# Designing a nanobody against a bacterial carboxymuconolactone decarboxylase family protein

A glutamate on a helix marks the centre of this site on a bacterial carboxymuconolactone decarboxylase family protein, and all three binding loops (CDRs) of the starting nanobody gather around it. Every structure and outcome here is computed rather than measured, with each design judged by its predicted interface.

Target sequence: MIPKRYQQMHQQHPELMQAYEAFGKAAKEAGPLSPREVALVKLAISLGSGLEGAAHSHCRKALEAGCTPDDLRHVALVSAPTIGFPTMMRARSWVEDVIAKASPADPA

Starting nanobody: QVQLVESGGGLVQAGGSLRLACIASGRGLENYFLAWFRQAPGKEREFVAAIGSEGGITYYGESVKGRFTISRDNAKNTVYLQMNRLKPEDTAVYFCAAIWIGAVDRGSPSAVNFWGQGTQVTVSS

This is the structural model for those sequences.
């Protein structure tokens, strides 16, 4: 993941990045899908595209939007008939990377 | 582990404003909401506001909605709480908190993984 390169794009090309973000908002709002459904669709696309960093980011975005860990797991599992079992196992590992970082222990 | 350090508390007259800051340190900060809770004397800690790392989603408690604004600067690992139109009932110790983004009861103090030390806000009439 390269967050500094994304920040550099904002600094160097603010109008381009404003338009890019507006495009994303417009796409999200263009139809009847709920924020939860949009998050799950975007996760599924990133898992199928084979980009680990994007998959991790979309997992976190989905959790922040209120999707559950079991929602994310199911997205990976349901992909198997479409992308194949070995490819699904790789996708599942990226979902588990985010989820399996269990909550830290209770405060001392 | 995550460490949280608050600043910006103080005494302010009713109707005034304060801006709290919380500097977060540690690994994996992208996996946490950064949040504010407050505790008035003799009361339980109450959820005030939270902000996520990805997507910038925010949540507010009903008693502060419209008056308080939470923001997050990921480059500085800092979360801010802008408190406007302060009332005496906003008097409390304000705690910065980190809550795992997959937690179920994210507005509950029991969901908090890490607490700051707290900063006092006193609003006089």
């Amino acid at each position: 993941m390269i967050p500094k390169r994304y920040q550099q794009m904002h600094q160097q090309h603010p109008e381009l990045m404003q338009a890019y973000e507006a495009f994303g908002k417009a796409a999200k709002e263009a139809g009847p899908l709920s924020p939860r459904e949009v998050a799950l669709v975007k996760l599924a696309i990133s898992l199928g595209s084979g980009l680990e960093g994007a998959a991790h980011s979309h997992c976190r975005k989905a959790l922040e939007a209120g999707c559950t860990p079991d929602d994310l797991r199911h997205v990976a599992l349901v992909s198997a008939p479409t992308i194949g079992f070995p490819t699904m196992m790789r996708a599942r590992s990226w979902v588990e990377d985010v989820i399996a970082k269990a909550s830290p222990a209770d405060p001392a | 582990q995550v460490q949280l350090v608050e600043s910006g508390g103080g005494l302010v007259q009713a109707g005034g404003s304060l801006r709290l800051a919380c500097i977060a340190s540690g690994r994996g900060l992208e996996n946490y909401f950064l949040a504010w809770f407050r505790q008035a004397p003799g009361k339980e800690r109450e959820f005030v506001a939270a902000i996520g790392s990805e997507g910038g989603i925010t949540y507010y408690g009903e008693s502060v909605k419209g008056r308080f604004t939470i923001s997050r600067d990921n480059a500085k690992n800092t979360v801010y709480l802008q408190m406007n139109r302060l009332k005496p009932e906003d008097t409390a110790v304000y705690f910065c908190a980190a809550i795992w983004i997959g937690a179920v009861d994210r507005g509950s103090p029991s969901a908090v993984n890490f607490w700051g030390q707290g900063t006092q806000v006193t609003v006089s009439s």

Numbering runs sequentially along each chain, without an antibody scheme. The glutamate is the target's E64, contacted at the start by the binder's F33, S53, E54, I57, Y59 and I101. Each design is made from the running best, initially this nanobody.

1. What does N31Y/I101L, in CDR1 and CDR3, do? It is predicted to be advantageous and becomes the running best. Where N31 only grazes the target's R60 and K101, the larger Y31 rests against both and reaches V98 and A102. Binder L101 keeps isoleucine's contacts with target R60, L63 and E64. The aromatic ring plausibly buries more surface, though this pair cannot separate the mutations.

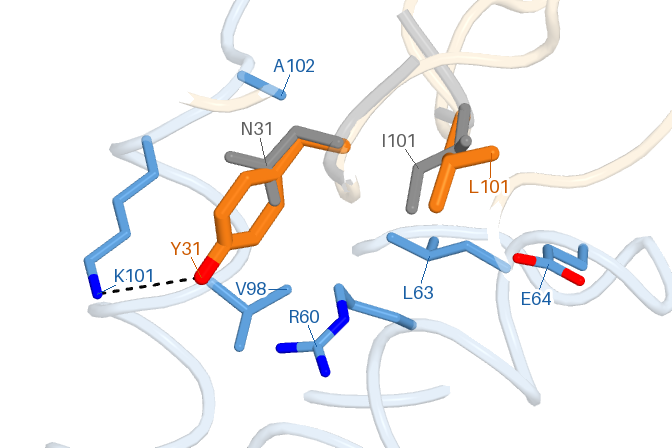
N31Y/I101L with target R60, L63, E64, V98, K101 and A102, showing old side chains in gray, new ones in orange and target residues in blue. Dashes in these pictures mark polar contacts in a single prediction; the text counts only contacts that most of the models share.

2. How does Y31F/R106P, in the same loops, fare? It scores below the running best, and its placement is uncertain. F31 lacks tyrosine's hydroxyl, while proline removes the side chain that hydrogen-bonds to the target's L63 backbone. Either loss could matter.

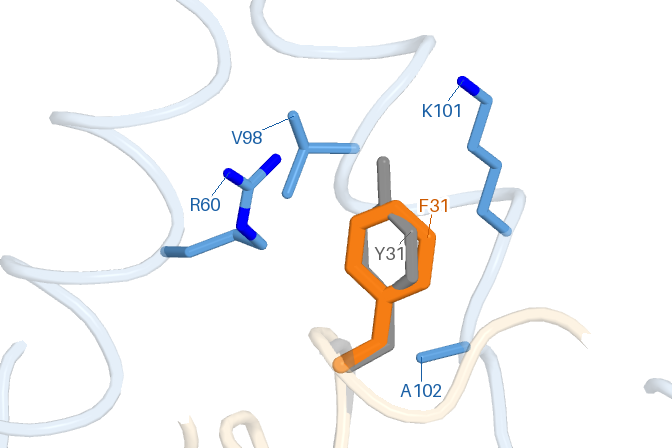
Y31F laid onto the earlier design's pose, with target R60, V98, K101 and A102.

3. What follows from E30D/Y31T in CDR1? Predicted binding is far weaker, and no reliable arrangement emerges. Both side chains shorten, so they may fall short of the target's R60, and threonine is unlikely to span the patch Y31 covers.

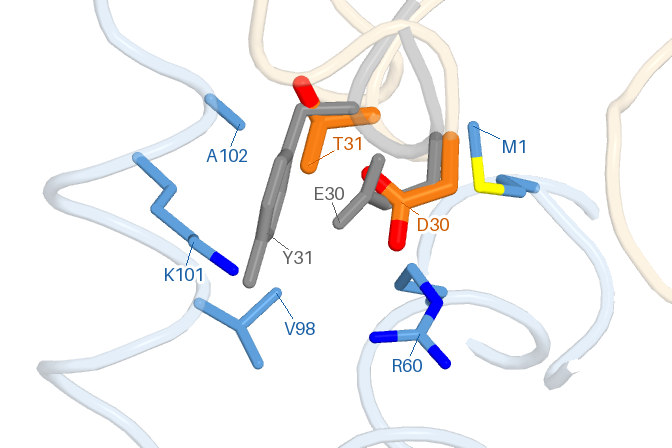
E30D/Y31T with target M1, R60, V98, K101 and A102.

4. And Y31L/F33R, also in CDR1? The pair is predicted to be very damaging, leaving the binding geometry unresolved. It removes the rings lying against the target's V98 patch and E64. Arginine could in principle pair with E64, but nothing here shows that it does.

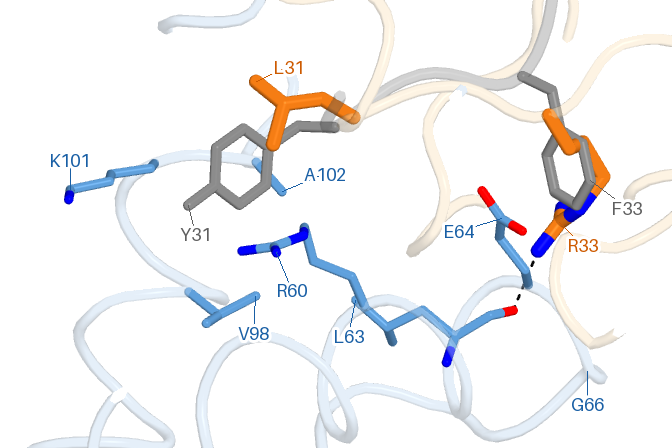
Y31L/F33R with target R60, L63, E64, G66, V98, K101 and A102.

5. What comes of G102S/N113D in CDR3? It scores far below the running best, without a dependable model of the complex. Binder G102 only brushes target L63 and P69, and N113 hardly meets A108, so these contacts do not explain the drop. The loop may need glycine's flexibility.

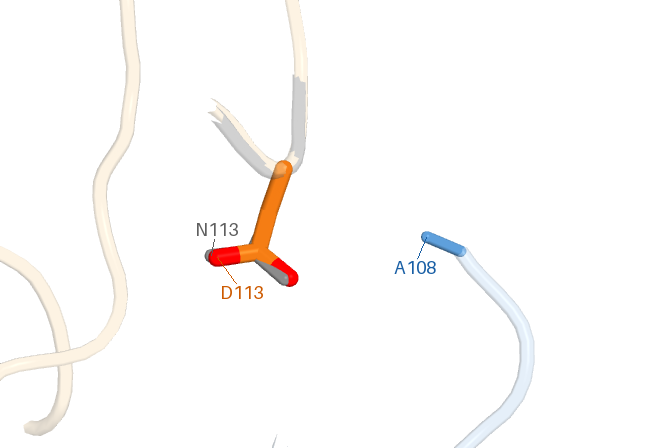
N113D laid onto the earlier design's pose, with target A108.

6. How does I57T in CDR2 compare? Predicted binding is stronger, and the mutation is carried forward. Isoleucine leans on the target's E64 and A65, whereas threonine hydrogen-bonds to E64 through its backbone, as binder G55 and G56 now do too. Binder E54 also settles against target S57. The smaller, polar residue may let the loop close around the glutamate.

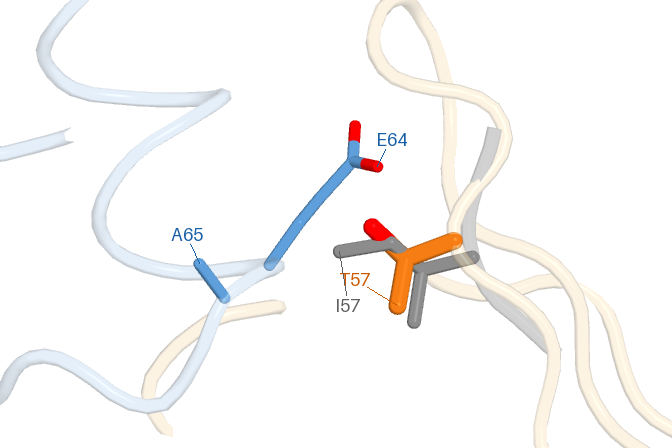
I57T with target E64 and A65.

7. What does L101V do in CDR3? It is predicted to be damaging. Valine still meets the target's L63 and E64 but loses R60, probably because it is shorter. Contacts shift elsewhere too: binder G56 loses its bond to E64, while R106 gains one.

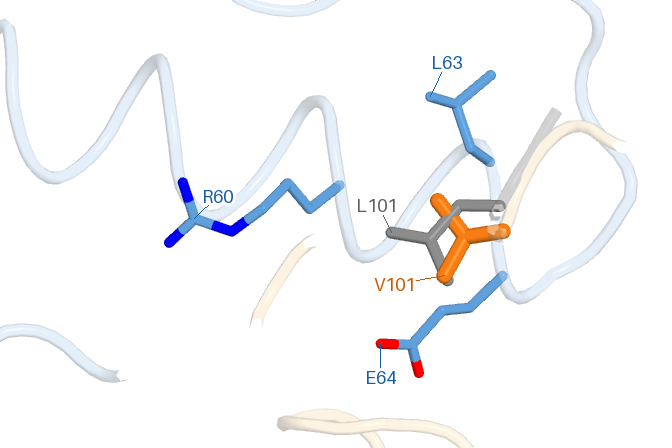
L101V with target R60, L63 and E64.

8. What happens with G55E in CDR2? The design scores below the running best. E55 keeps the backbone bond to target E64, touches K61 and forms a salt bridge with K28. However, binder S53 loses a hydrogen bond to E64, and W100 leaves target S103. These disturbances, or the extra acid near E64, may outweigh the new charge pair.

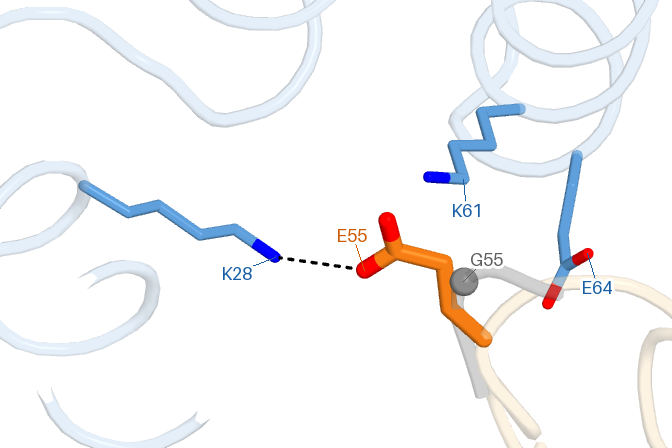
G55E with target K28, K61 and E64.

9. Where does E30Y/Y31F, in CDR1, land? It falls far below the running best and cannot be placed reliably. Both original residues touch the target's R60, and the pair strips a negative charge and a hydroxyl from beside that arginine. This design cannot assign the cost to either.

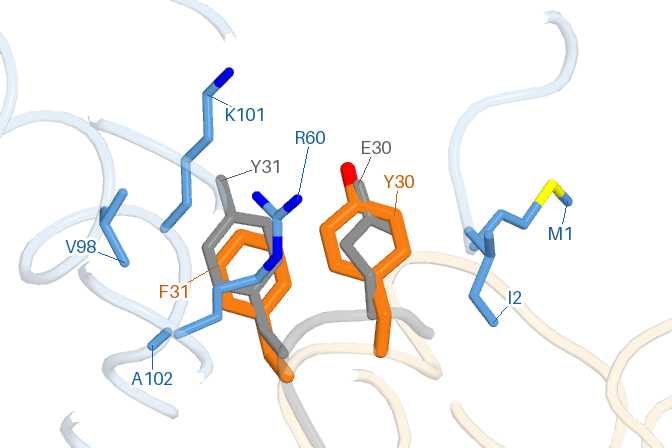
E30Y/Y31F with target M1, I2, R60, V98, K101 and A102.

10. What about F33E/L101F, across CDR1 and CDR3? Predicted binding is much weaker, with no trustworthy geometry. An acid replacing the ring beside target E64 may be repelled, and phenylalanine may be too bulky for leucine's place against R60, L63 and E64.

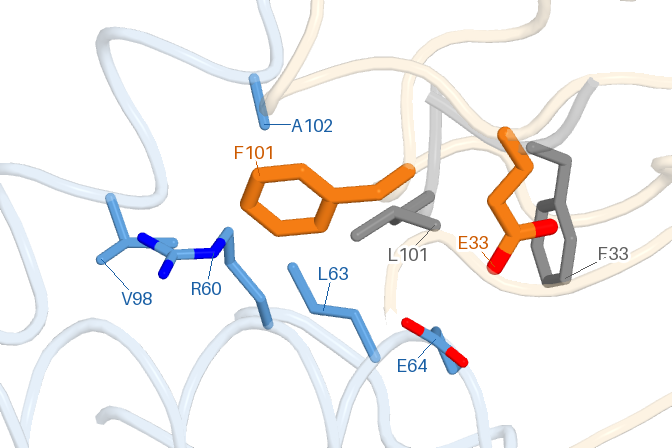
F33E/L101F laid onto the earlier design's pose, with target R60, L63, E64, V98 and A102.

11. How does CDR2 respond to T57K/Y59D? The pair is predicted to be damaging. T57 and Y59 both hydrogen-bond to the target's E64, but K57 only skims it and D59 finds no lasting partner. Binder G56 loses its bond as well, suggesting a looser hold on the glutamate.

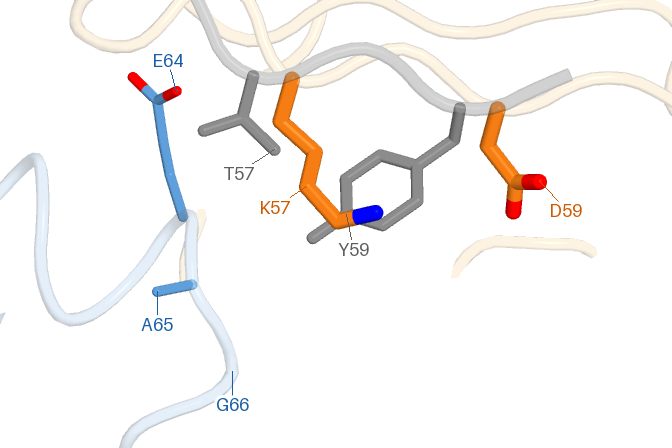
T57K/Y59D with target E64, A65 and G66.

12. What is the effect of E30G/Y32W in CDR1? Predicted binding is weaker. Glycine trades E30's packing against target R60 for faint contact with M1 and R60, while W32, like Y32, never steadily engages the target. The lost packing is a plausible cause, despite a new bond from binder S53 to the M1 backbone.

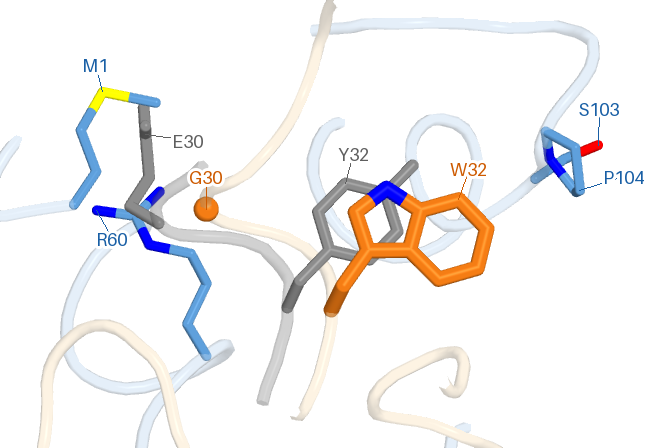
E30G/Y32W with target M1, R60, S103 and P104.

13. What if L101I restores the starting residue in CDR3? It is predicted to be tolerated, scoring about level, and the running best keeps leucine. Both isomers touch the target's R60, L63 and E64. Binder G56 loses its bond to E64 and R106 gains one, as with valine, which points to reach as valine's problem. The tie also suggests that N31Y drives the first design's gain.

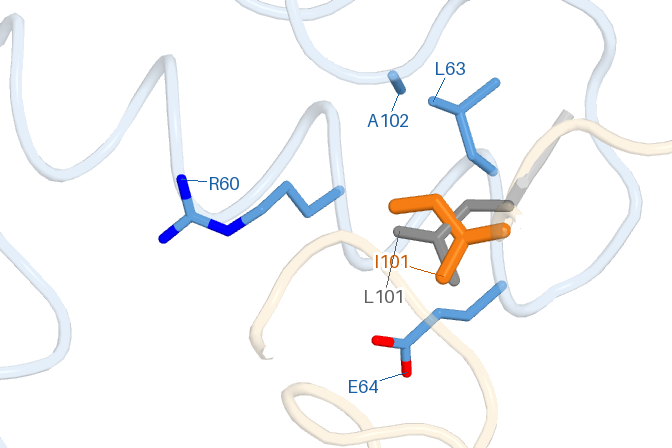
L101I with target R60, L63, E64 and A102.

14. How does E30D/G52H, in CDR1 and CDR2, turn out? It scores far below the running best, with its position on the target in doubt. Aspartate shortens the side chain touching target R60, and histidine may crowd the spot where G52 just reaches E64.

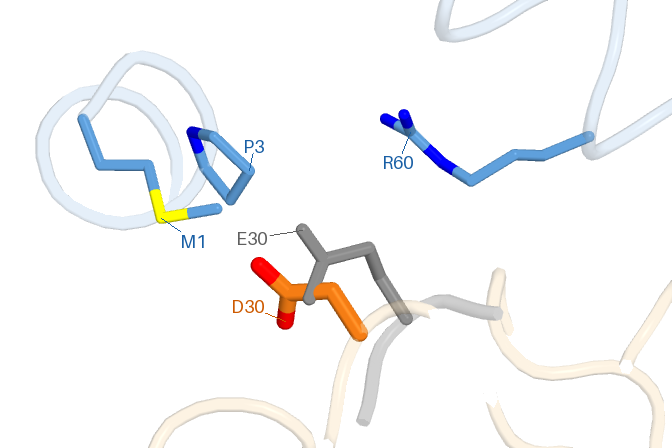
E30D laid onto the earlier design's pose, with target M1, P3 and R60.

15. What does E54M/G55S do in CDR2? It weakens predicted binding. M54 lies against the target's I2, P3, K61 and E64 but gives up glutamate's salt bridge with R60 and hydrogen bond to S57. Binder S55 adds a bond to E64 as G56 loses one. The new nonpolar contacts seem a poor exchange for the polar ones.

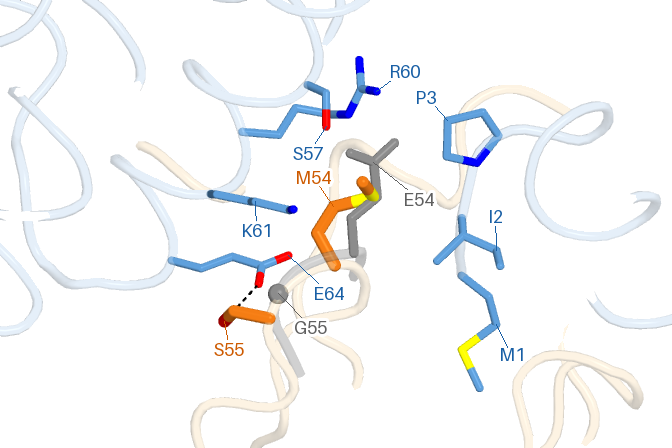
E54M/G55S with target M1, I2, P3, S57, R60, K61 and E64.

16. And F33I/W100Y, in CDR1 and CDR3? It scores above the running best and replaces it. I33 gives up contact with target E64. Y100 touches target A102 and P104, whereas tryptophan touches P69, A102 and S103 and bonds to the A102 backbone. Meanwhile, binder L29 and L34 gain contact with target M1, and E30 with I2, so the benefit may come indirectly, through a closer fit to the target's N-terminus.

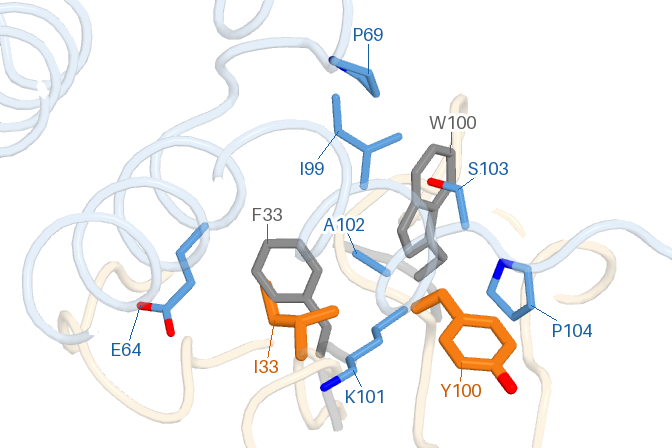
F33I/W100Y with target E64, P69, I99, K101, A102, S103 and P104.

17. What comes of E30Y/G56D, in CDR1 and CDR2? The pair is predicted to be advantageous, and both mutations are kept. Y30 retains contact with the target's I2 and R60 and extends over M1 and P3, nonpolar partners suited to a ring. D56 exchanges glycine's backbone bond to target E64 for a salt bridge with K28. Either could supply the gain. E30Y also appears in design 9, which casts suspicion on Y31F there, although the backgrounds differ.

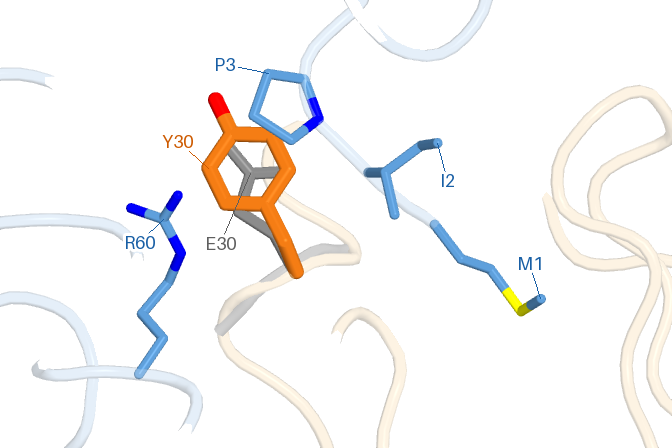
E30Y with target M1, I2, P3 and R60.

Design 17 is the best overall, carrying E30Y/N31Y/F33I/G56D/I57T/W100Y/I101L. Its predicted binding is far stronger than the starting nanobody's, and its interface is modelled with confidence.

Final sequence: QVQLVESGGGLVQAGGSLRLACIASGRGLYYYILAWFRQAPGKEREFVAAIGSEGDTTYYGESVKGRFTISRDNAKNTVYLQMNRLKPEDTAVYFCAAIYLGAVDRGSPSAVNFWGQGTQVTVSS

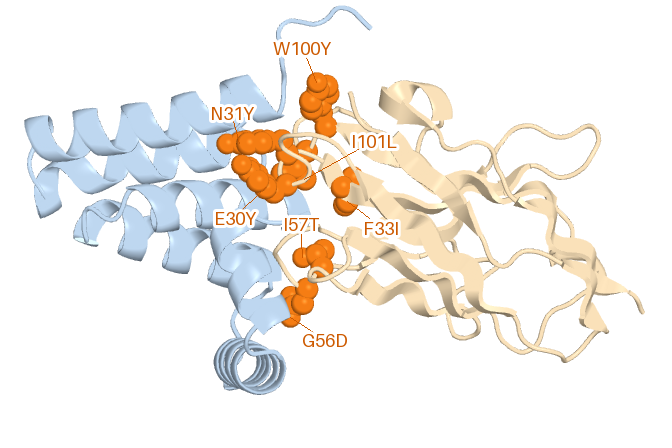
The whole final complex, with the target in pale blue, the binder in pale orange and side chains that differ from the start as orange spheres.

What does this target want from a binder? The predictions favor a CDR2 that wraps the target's E64, with backbone bonds from binder S53, E54 and G55, a small threonine at 57, and Y59 bonding to the glutamate's backbone. Acids at binder positions 54 and 56 pair with target R60 and K28. In CDR3, leucine or isoleucine at 101 spans target R60, L63 and E64, binder R106 bonds to that helix's backbone, and Y100 meets target A102 and P104.

In CDR1, the predictions favor tyrosine at 31, which hydrogen-bonds to target R60 and covers V98, K101 and A102. Binder Y30 lies over the target's N-terminus, alongside L29, L34 and several framework residues.

They disfavor valine at binder position 101 and glutamate at 55. With less certainty, since these mutations come in pairs, they also argue against replacing the binder's Y31, E54, Y59 or R106, shortening residue 30, placing a charge at 33, or enlarging G52 or G102.